The target is an Lsr2 DNA-binding domain-containing protein from Actinomadura, possibly just one domain of it. The binder, an antibody Fv, meets it at a site made of helices and loops.

Target sequence: MITMSDVYERDEWETDLSYARRIAHVEYGRRLRAWAKEKGLSVNERGRIPSAVMAMYGEATGDDLTTMLARIDREHGQPGAD

Starting design: VH: QVQLVQSGAEVKKPGSSVKVSCKASGYTFTIYEISWVRQAPGQGLEWMGRIIPADGDTNYAQKFQGRVTITADKSTSTAYMELSSLRSEDTAVYYCARHTLFVTSPDDPDYWGQGTTVTVSS VL: QSVLTQPPSASGTPGQRVTISCSGSSSNIGSGDVNWYQQLPGTAPKLLIYDNNKRPRGVPDRFSGSKSGTSASLAISGLQSEDEADYYCAAWDNSTNIDVFGGGIKLTVL

Predicted starting complex, target first:
Amino acid sequence: MITMSDVYERDEWETDLSYARRIAHVEYGRRLRAWAKEKGLSVNERGRIPSAVMAMYGEATGDDLTTMLARIDREHGQPGAD
Amino acid sequence: QVQLVQSGAEVKKPGSSVKVSCKASGYTFTIYEISWVRQAPGQGLEWMGRIIPADGDTNYAQKFQGRVTITADKSTSTAYMELSSLRSEDTAVYYCARHTLFVTSPDDPDYWGQGTTVTVSS
Amino acid sequence: QSVLTQPPSASGTPGQRVTISCSGSSSNIGSGDVNWYQQLPGTAPKLLIYDNNKRPRGVPDRFSGSKSGTSASLAISGLQSEDEADYYCAAWDNSTNIDVFGGGIKLTVL
């Protein structure tokens, strides 16, 4: 049985990059679902998010997973590369 | 390059169990979900269930609830599907497939394994 | 029981445009995203359309998808002989939290 604290534990084989990307996905999902609940939108507690909900969330909040992943890749993925 | 490589074909007796493996490579295993879909001879695709390897969360189609167990080993990037109490109607090709949880680009589509033929006969 | 409905077969001639339909419900196609899969004989399904109308990189633009209400459509323009395959629609069902598939449609190119 996995708890929320277990999700934040870094796996032994994870790199800094793979961990940062995984946490970014987990946190994005938490923020989006909290926002959706506040707005009265029905969204599954786990799993896939409808593309329309992601679009509404991004427009309303400016929170964009693609942009966040790009930043993480620059910060962890390689010294001096684009 | 994303790849999902499944274990080989199996011949099983009714009442037994089968466990099919799905080895993932070419992507970060823990930020996608893995689903299992089967296809009986001459029939369509039937979704069985999925796992989110990052936290082990599973969901199963009601038809398979109680007979299917889907697991993942993050250290080997491998998902498994075990189906118990096999019957002849479980004869099918079993596919694993990677699916994105959050669509971010056209380079992030789902991918399918090559399929594993399971034959249940006496 | 959530079942997406597709006609069992369709046909066309090279160069023609064909449209393949898929009917569902408010809990799946109506509220979620539709994917389309192409399955050539003896092979695994391949994603052709995701998020209702988007193409993965490498899929030609003669394949297009749309959805309206609880129905979805795949259109293939400039039909080619290699398009002869089975085509499946799929959608996430938000009420049961499962993926649901259509029965598949066999497309024959004459």

The site includes a helical surface bearing Arg22, His25, Tyr28, Met54 and Leu65, and a loop running from Ser42 to Pro50 that carries Arg46 and Arg48. Binder residues are always marked VH or VL, and unmarked residues belong to the target. Numbering is sequential along each chain. All structures and outcomes here are computed predictions, not laboratory measurements.

## Design 1: VH 31 and 55

VH Ile31 rests against the target's Arg22 and His25, and VH Asp55 forms a salt bridge with Arg46. What follows from VH I31L and D55G?

The design ranks lower than the start, which remains the running best. The leucine keeps the same partners, but the glycine only grazes Ile2. Although VH Asp57 gains a bridge to Arg46, removing an acid beside that arginine is a plausible cost.

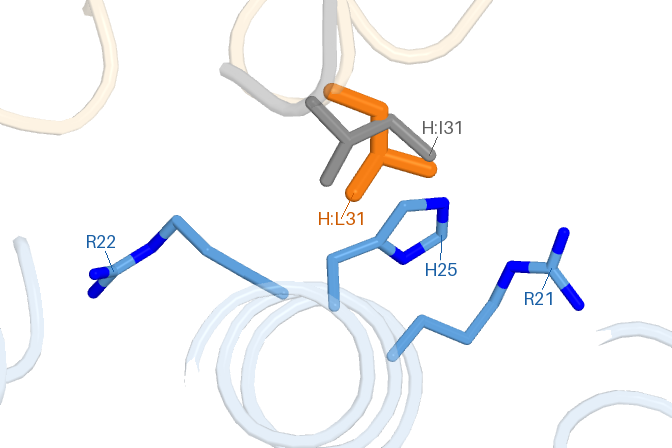
VH I31L is shown with Arg21, Arg22 and His25, with the old side chain gray, the new one orange and target residues blue. Only one of the repeated predictions is pictured each time, with dashes for its possible hydrogen bonds; some don't hold up in repeat predictions, and the text doesn't count them.

## Design 2: VH 100 and VL 92

VH Thr100 brushes Arg48, while VL Trp92 lies against it. How do two aspartates, VH T100D and VL W92D, fare here?

The ranking is about the same, so the start stays. VL Asp92 forms a salt bridge with Arg48, and VH Asp100 makes only faint contact. Elsewhere, VH Leu101 loses its backbone hydrogen bond to Ile49 and VH Thr104 leaves Leu65. The gains and losses may cancel.

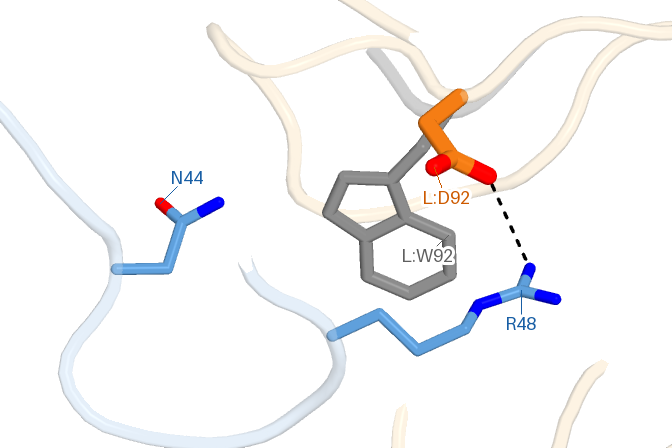
VL W92D is shown beside Asn44 and Arg48.

## Design 3: VH 31 and 33, VL 99

VH Ile31 contacts Arg22 and His25, while VH Glu33 and VL Asp99 both pair with the charge of Arg48. What happens with VH I31W, VH E33L and VL D99F?

This design ranks far lower, and no reliable binding arrangement emerges. Taking acids away from Arg48 may leave its charge uncompensated, though the bulky tryptophan could also contribute.

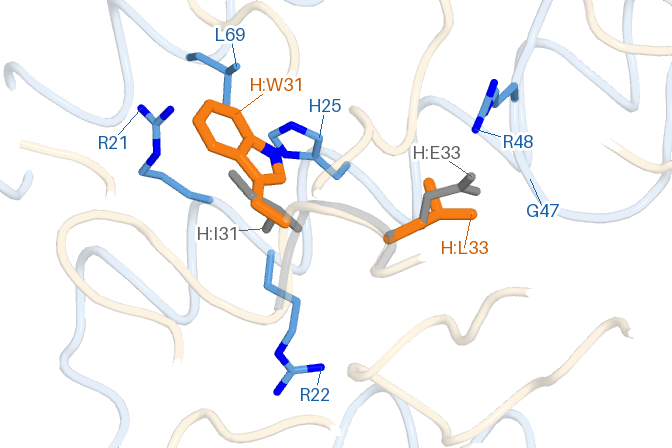
VH I31W and E33L are laid onto the earlier design's pose, near Arg22, His25 and Arg48.

## Design 4: VH 33 and 99

VH Glu33 makes a salt bridge to Arg48, and VH His99 sits against the same residue. Where do VH E33D and H99W place the design?

They place it lower than the running best. The tryptophan still contacts Arg48, but the aspartate merely skims Gly47, and VH Ser75 leaves Trp13. The shorter acid may lack reach, or the larger ring may crowd its neighbours.

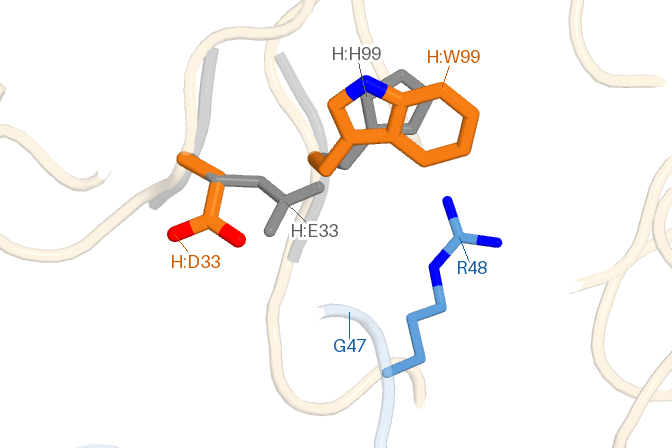
VH E33D and H99W appear with Gly47 and Arg48, with the old binder laid onto the new pose.

## Design 5: VH 101, VL 31 and 94

VH Leu101 lies on Gly47 and shares a backbone hydrogen bond with Ile49. VL Ser31 grazes Pro50, and VL Asn94 grazes Asn44 and Pro50. What comes of VH L101W, VL S31G and VL N94D?

The result ranks lower. The tryptophan and glycine preserve the earlier contacts, while the aspartate finds no steady partner. Such small contact changes do not explain the drop.

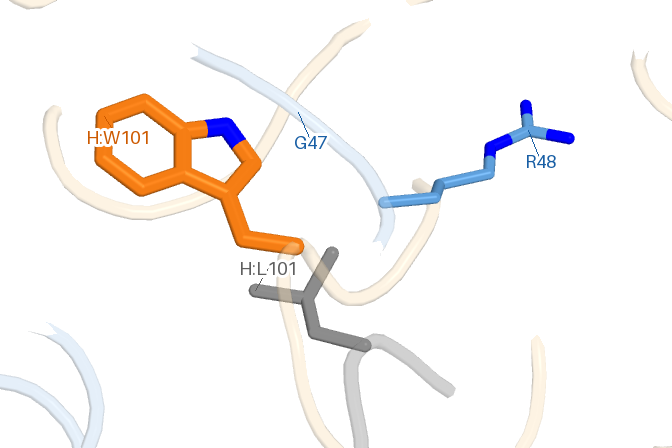
VH L101W is shown next to Gly47 and Arg48.

## Design 6: VL 33, 94 and 99

VL Asp33 sits against Pro50 and hydrogen-bonds to the backbone and side chain of Ser51. VL Asn94 lightly touches the loop, and VL Asp99 pairs with Arg48. How does the design respond to VL D33I, N94S and D99L?

It ranks far lower, and its placement on the target is uncertain. Isoleucine and leucine can make neither side-chain hydrogen bonds nor salt bridges, so losing the aspartates is the likely cause.

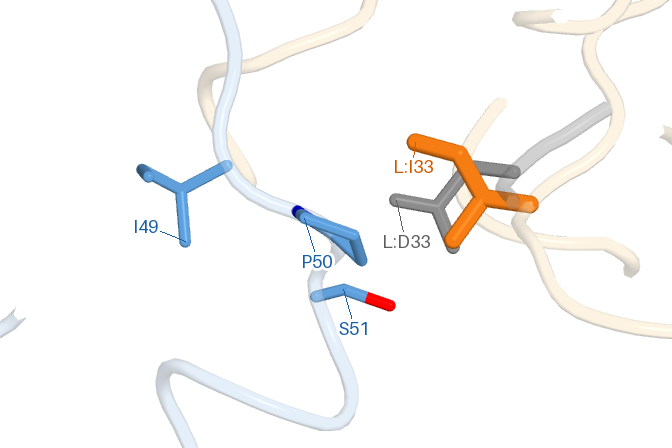
VL D33I is laid onto the earlier design's pose, beside Ile49, Pro50 and Ser51.

## Design 7: VH 28 and 54

VH Thr28 scarcely reaches Ser18, and VH Ala54 has no consistent target contact. What do VH T28E and A54V do?

The design ranks higher and becomes the running best, carrying both substitutions forward. The glutamate settles against Ser18 and the valine against Arg22, although VH Leu101 loses its backbone bond to Ile49. The larger side chains probably fill unused space along the helix.

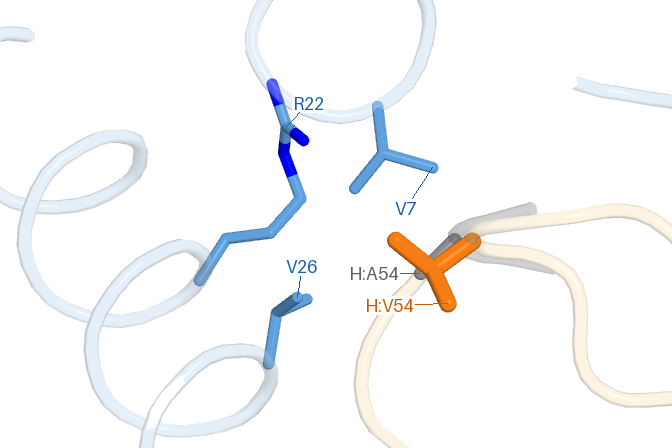
VH A54V is shown with Val7, Arg22 and Val26.

## Design 8: VH 50 and 100, VL 33

VH Arg50 brushes Arg46 and Gly47, VH Thr100 brushes Arg48, and VL Asp33 contacts Pro50 and hydrogen-bonds to Ser51. What is the effect of VH R50Y, VH T100G and VL D33L?

Together they rank far lower, with no dependable model of the complex. As in design 6, a hydrophobic side chain replaces VL Asp33, which suggests that the Ser51 bonds matter, though neither design isolates that change.

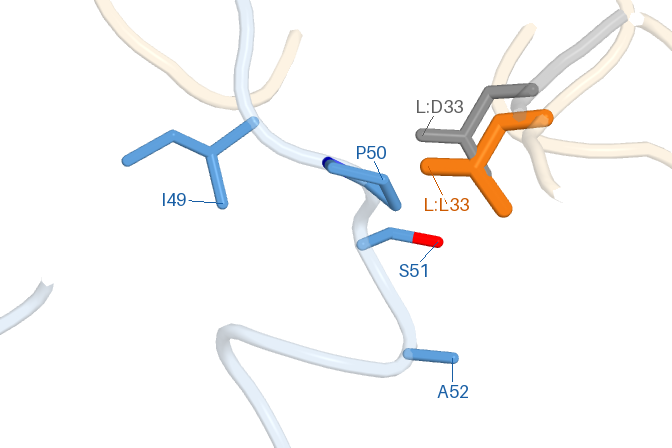
VL D33L is laid onto the earlier design's pose, near Ile49, Pro50, Ser51 and Ala52.

## Design 9: VH 52, VL 31 and 97

VH Ile52 now only skims Arg46 and Gly47, and VL Ser31 skims Pro50. VL Asn97 contacts Asn44 and hydrogen-bonds to the Arg46 backbone. How do VH I52D, VL S31L and VL N97S compare?

They rank higher, and all three enter the running best. VH Asp52 forms a salt bridge with Arg46, VL Ser97 hydrogen-bonds to Asn44, and VL Leu31 grazes Ser42 and Pro50. VH Glu28 gains a bridge to Arg21, while VH Glu33 loses its bridge to Arg48. The new acid plausibly helps, especially as the positive VH Arg50 now lies close to Arg46.

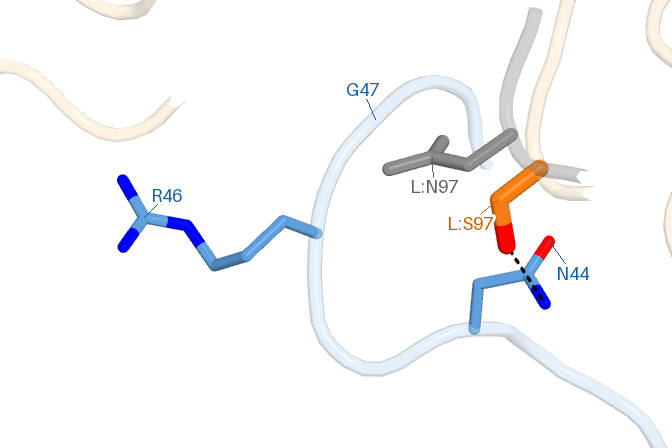
VL N97S is shown with Asn44, Arg46 and Gly47.

## Design 10: VH 102 and VL 99

VH Phe102 nestles among His25, Tyr28, Gly29, Ile49, Met54 and Leu65, and VL Asp99 pairs with Arg48. What results from VH F102I and VL D99V?

The design ranks far lower, and the binder shifts on the target. The isoleucine only brushes Gly47 and Arg48, and the valine has no steady contact. VL Asp51 picks up a bridge to Arg48, but that apparently cannot offset losing the aromatic ring and the original acid together.

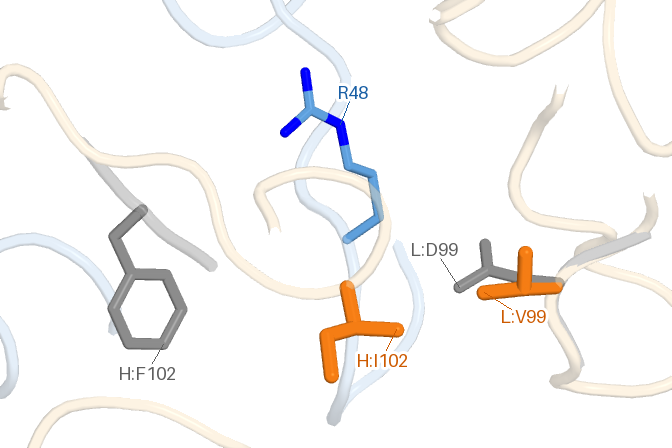
VH F102I and VL D99V appear with Arg48, with the old binder laid onto the new pose.

## Design 11: VH 54 and 99

VH Val54 now fits against Val7, Arg22 and Val26, while VH His99 contacts Arg48. Where does a design with VH V54I and H99W land?

It ranks lower. The isoleucine keeps Val7 and Arg22 but misses Val26, and the tryptophan stays on Arg48. That arginine gains polar partners, yet VH Glu28 loses its Arg21 bridge and VH Phe102 leaves His25. Since design 4 also contains VH H99W, excess bulk there is a reasonable suspect.

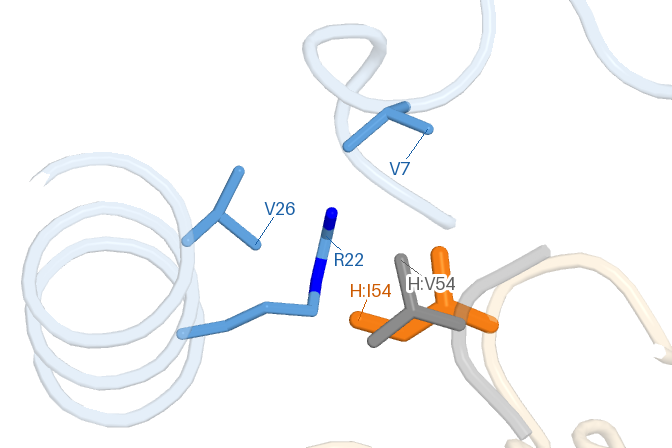
VH V54I is shown among Val7, Arg22 and Val26.

## Design 12: VH 28 and 31, VL 97

VH Glu28 pairs with Arg21, VH Ile31 rests on Arg22 and His25, and VL Ser97 hydrogen-bonds to Asn44. What do VH E28T, VH I31Y and VL S97D bring?

The ranking is far lower, and the binder changes position. The threonine hydrogen-bonds to Ser18 and the tyrosine to His25, but the Arg21 bridge is gone and the aspartate only grazes Asn44 and Arg48. The new bonds may come at the expense of the overall fit.

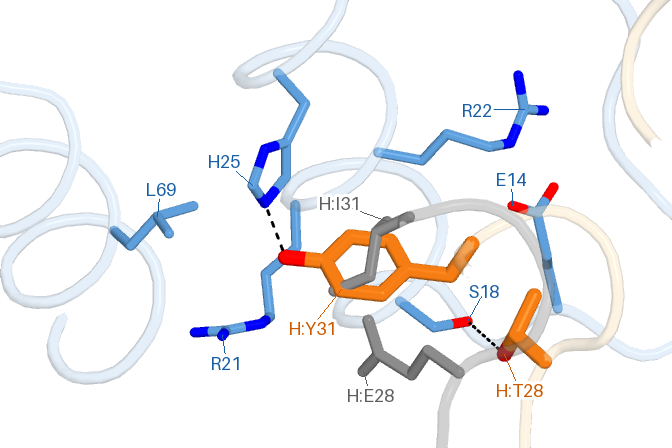
VH I31Y and E28T are shown with Glu14, Ser18, Arg21, Arg22 and His25.

## Design 13: VH 99 and 100

VH His99 lies against Arg48, which VH Thr100 hardly reaches. How do VH H99I and T100D turn out?

This design ranks higher and takes over as the running best. The isoleucine stays against Arg48, while the aspartate has no steady target contact. VH Thr104 replaces VH Val103 on Leu65, VL Leu31 settles on Ser42, and VL Asp51 meets Ser51. The benefit may be indirect, through a better-seated binder loop.

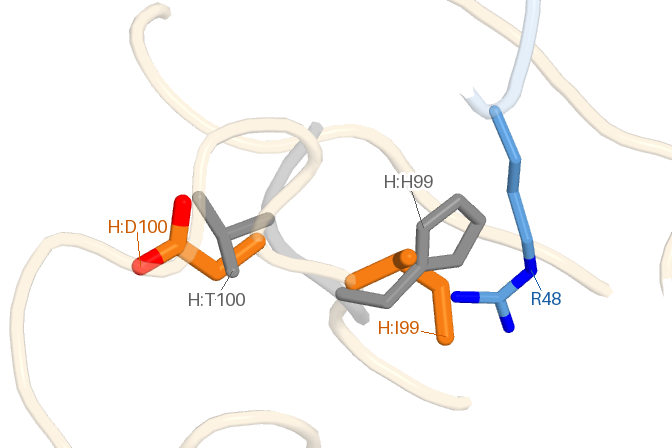
VH H99I and T100D are shown with Arg48.

## Design 14: VH 30 and 57

VH Thr30 leans on Arg22, and VH Asp57 forms a salt bridge with Arg46. What happens after VH T30W and D57E?

The pair ranks far lower. The tryptophan touches Ser18 and Arg22, but VH Ile31 comes off Arg22 and VH Phe102 off His25. The glutamate contacts Arg46 without a salt bridge. The large ring may disturb nearby packing, and the longer acid may misplace its charge.

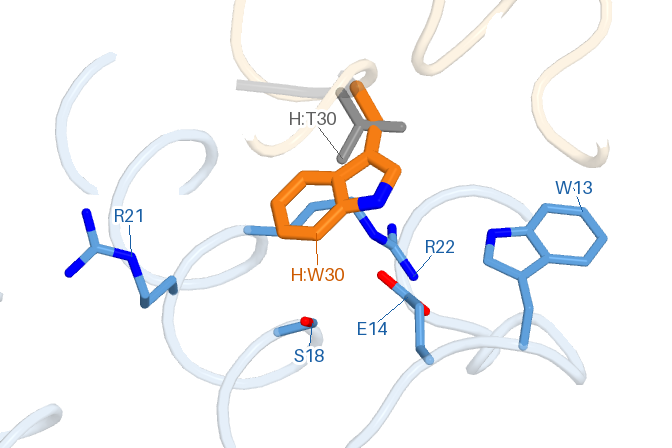
VH T30W is shown near Trp13, Glu14, Ser18, Arg21 and Arg22.

## Design 15: VL 94 and 97

VL Asn94 now contacts Ser42 and hydrogen-bonds to Asn44 through both backbone and side chain. VL Ser97 also bonds to Asn44. How do VL N94S and S97T fare?

They rank about level with the running best and are not kept. VL Ser94 retains the backbone bond, VL Thr97 rests against Asn44, and VL Leu31 loses its packing with Ser42. The side-chain hydrogen bonds here seem replaceable.

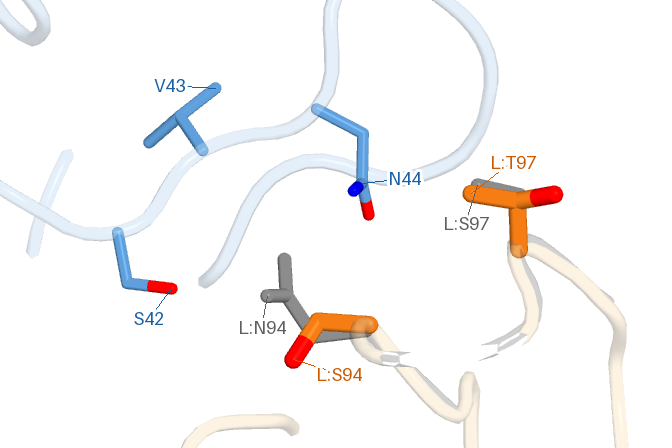
VL N94S and S97T are shown beside Ser42, Val43 and Asn44.

## Design 16: VL 32 and 33

VL Gly32 grazes Pro50, while VL Asp33 contacts Pro50 and hydrogen-bonds to Ser51. What follows from VL G32L and D33Y?

The design ranks lower. The leucine reaches Val43, Asn44 and Pro50, but the tyrosine keeps only Pro50. VH Asp52 and VH Asp55 lose their bridges to Arg46, even as other VH residues move against it. The added packing probably fails to repay the lost polar contacts.

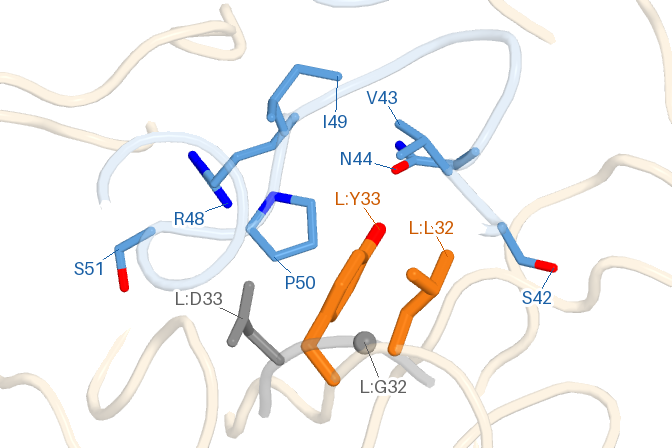
VL D33Y and G32L are shown with Val43, Asn44, Pro50 and Ser51.

## What this target wants

Design 13 is the overall best and ranks far higher than the start. It carries VH T28E, I52D, A54V, H99I and T100D, with VL S31L and N97S.

Final design: VH: QVQLVQSGAEVKKPGSSVKVSCKASGYEFTIYEISWVRQAPGQGLEWMGRIDPVDGDTNYAQKFQGRVTITADKSTSTAYMELSSLRSEDTAVYYCARIDLFVTSPDDPDYWGQGTTVTVSS VL: QSVLTQPPSASGTPGQRVTISCSGSSSNIGLGDVNWYQQLPGTAPKLLIYDNNKRPRGVPDRFSGSKSGTSASLAISGLQSEDEADYYCAAWDNSTSIDVFGGGIKLTVL

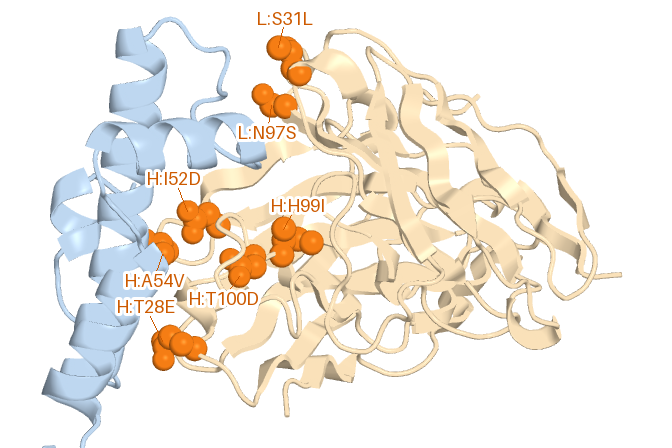
The whole final complex is shown with the target pale blue, the binder pale orange and side chains that differ from the start as orange spheres.

Along the target's basic loop and the adjoining Ser51, the predictions favor well-placed acids. Aspartates at VH 52, 55 and 57 surround Arg46, VL Asp99 pairs with Arg48, and VL Asp33 hydrogen-bonds to Ser51. VH Ile99, VH Leu101 and VL Trp92 add hydrophobic packing around Arg48, while small, uncharged polar residues at VL 94 and 97 suit Asn44.

On the helical surface, the predictions favor the aromatic VH Phe102 among His25, Tyr28, Met54 and Leu65, with compact, branched side chains at VH 30, 31 and 54 against Arg22.

They disfavor hydrophobic or aromatic replacements for VL Asp33 and VL Asp99, loss of the VH Phe102 ring, and large aromatics at VH 30, 31, 99 or 101. Because every design combines substitutions, these preferences are inferred from patterns. The predictions broadly favor keeping the central ring and those VL acids while making modest changes around them.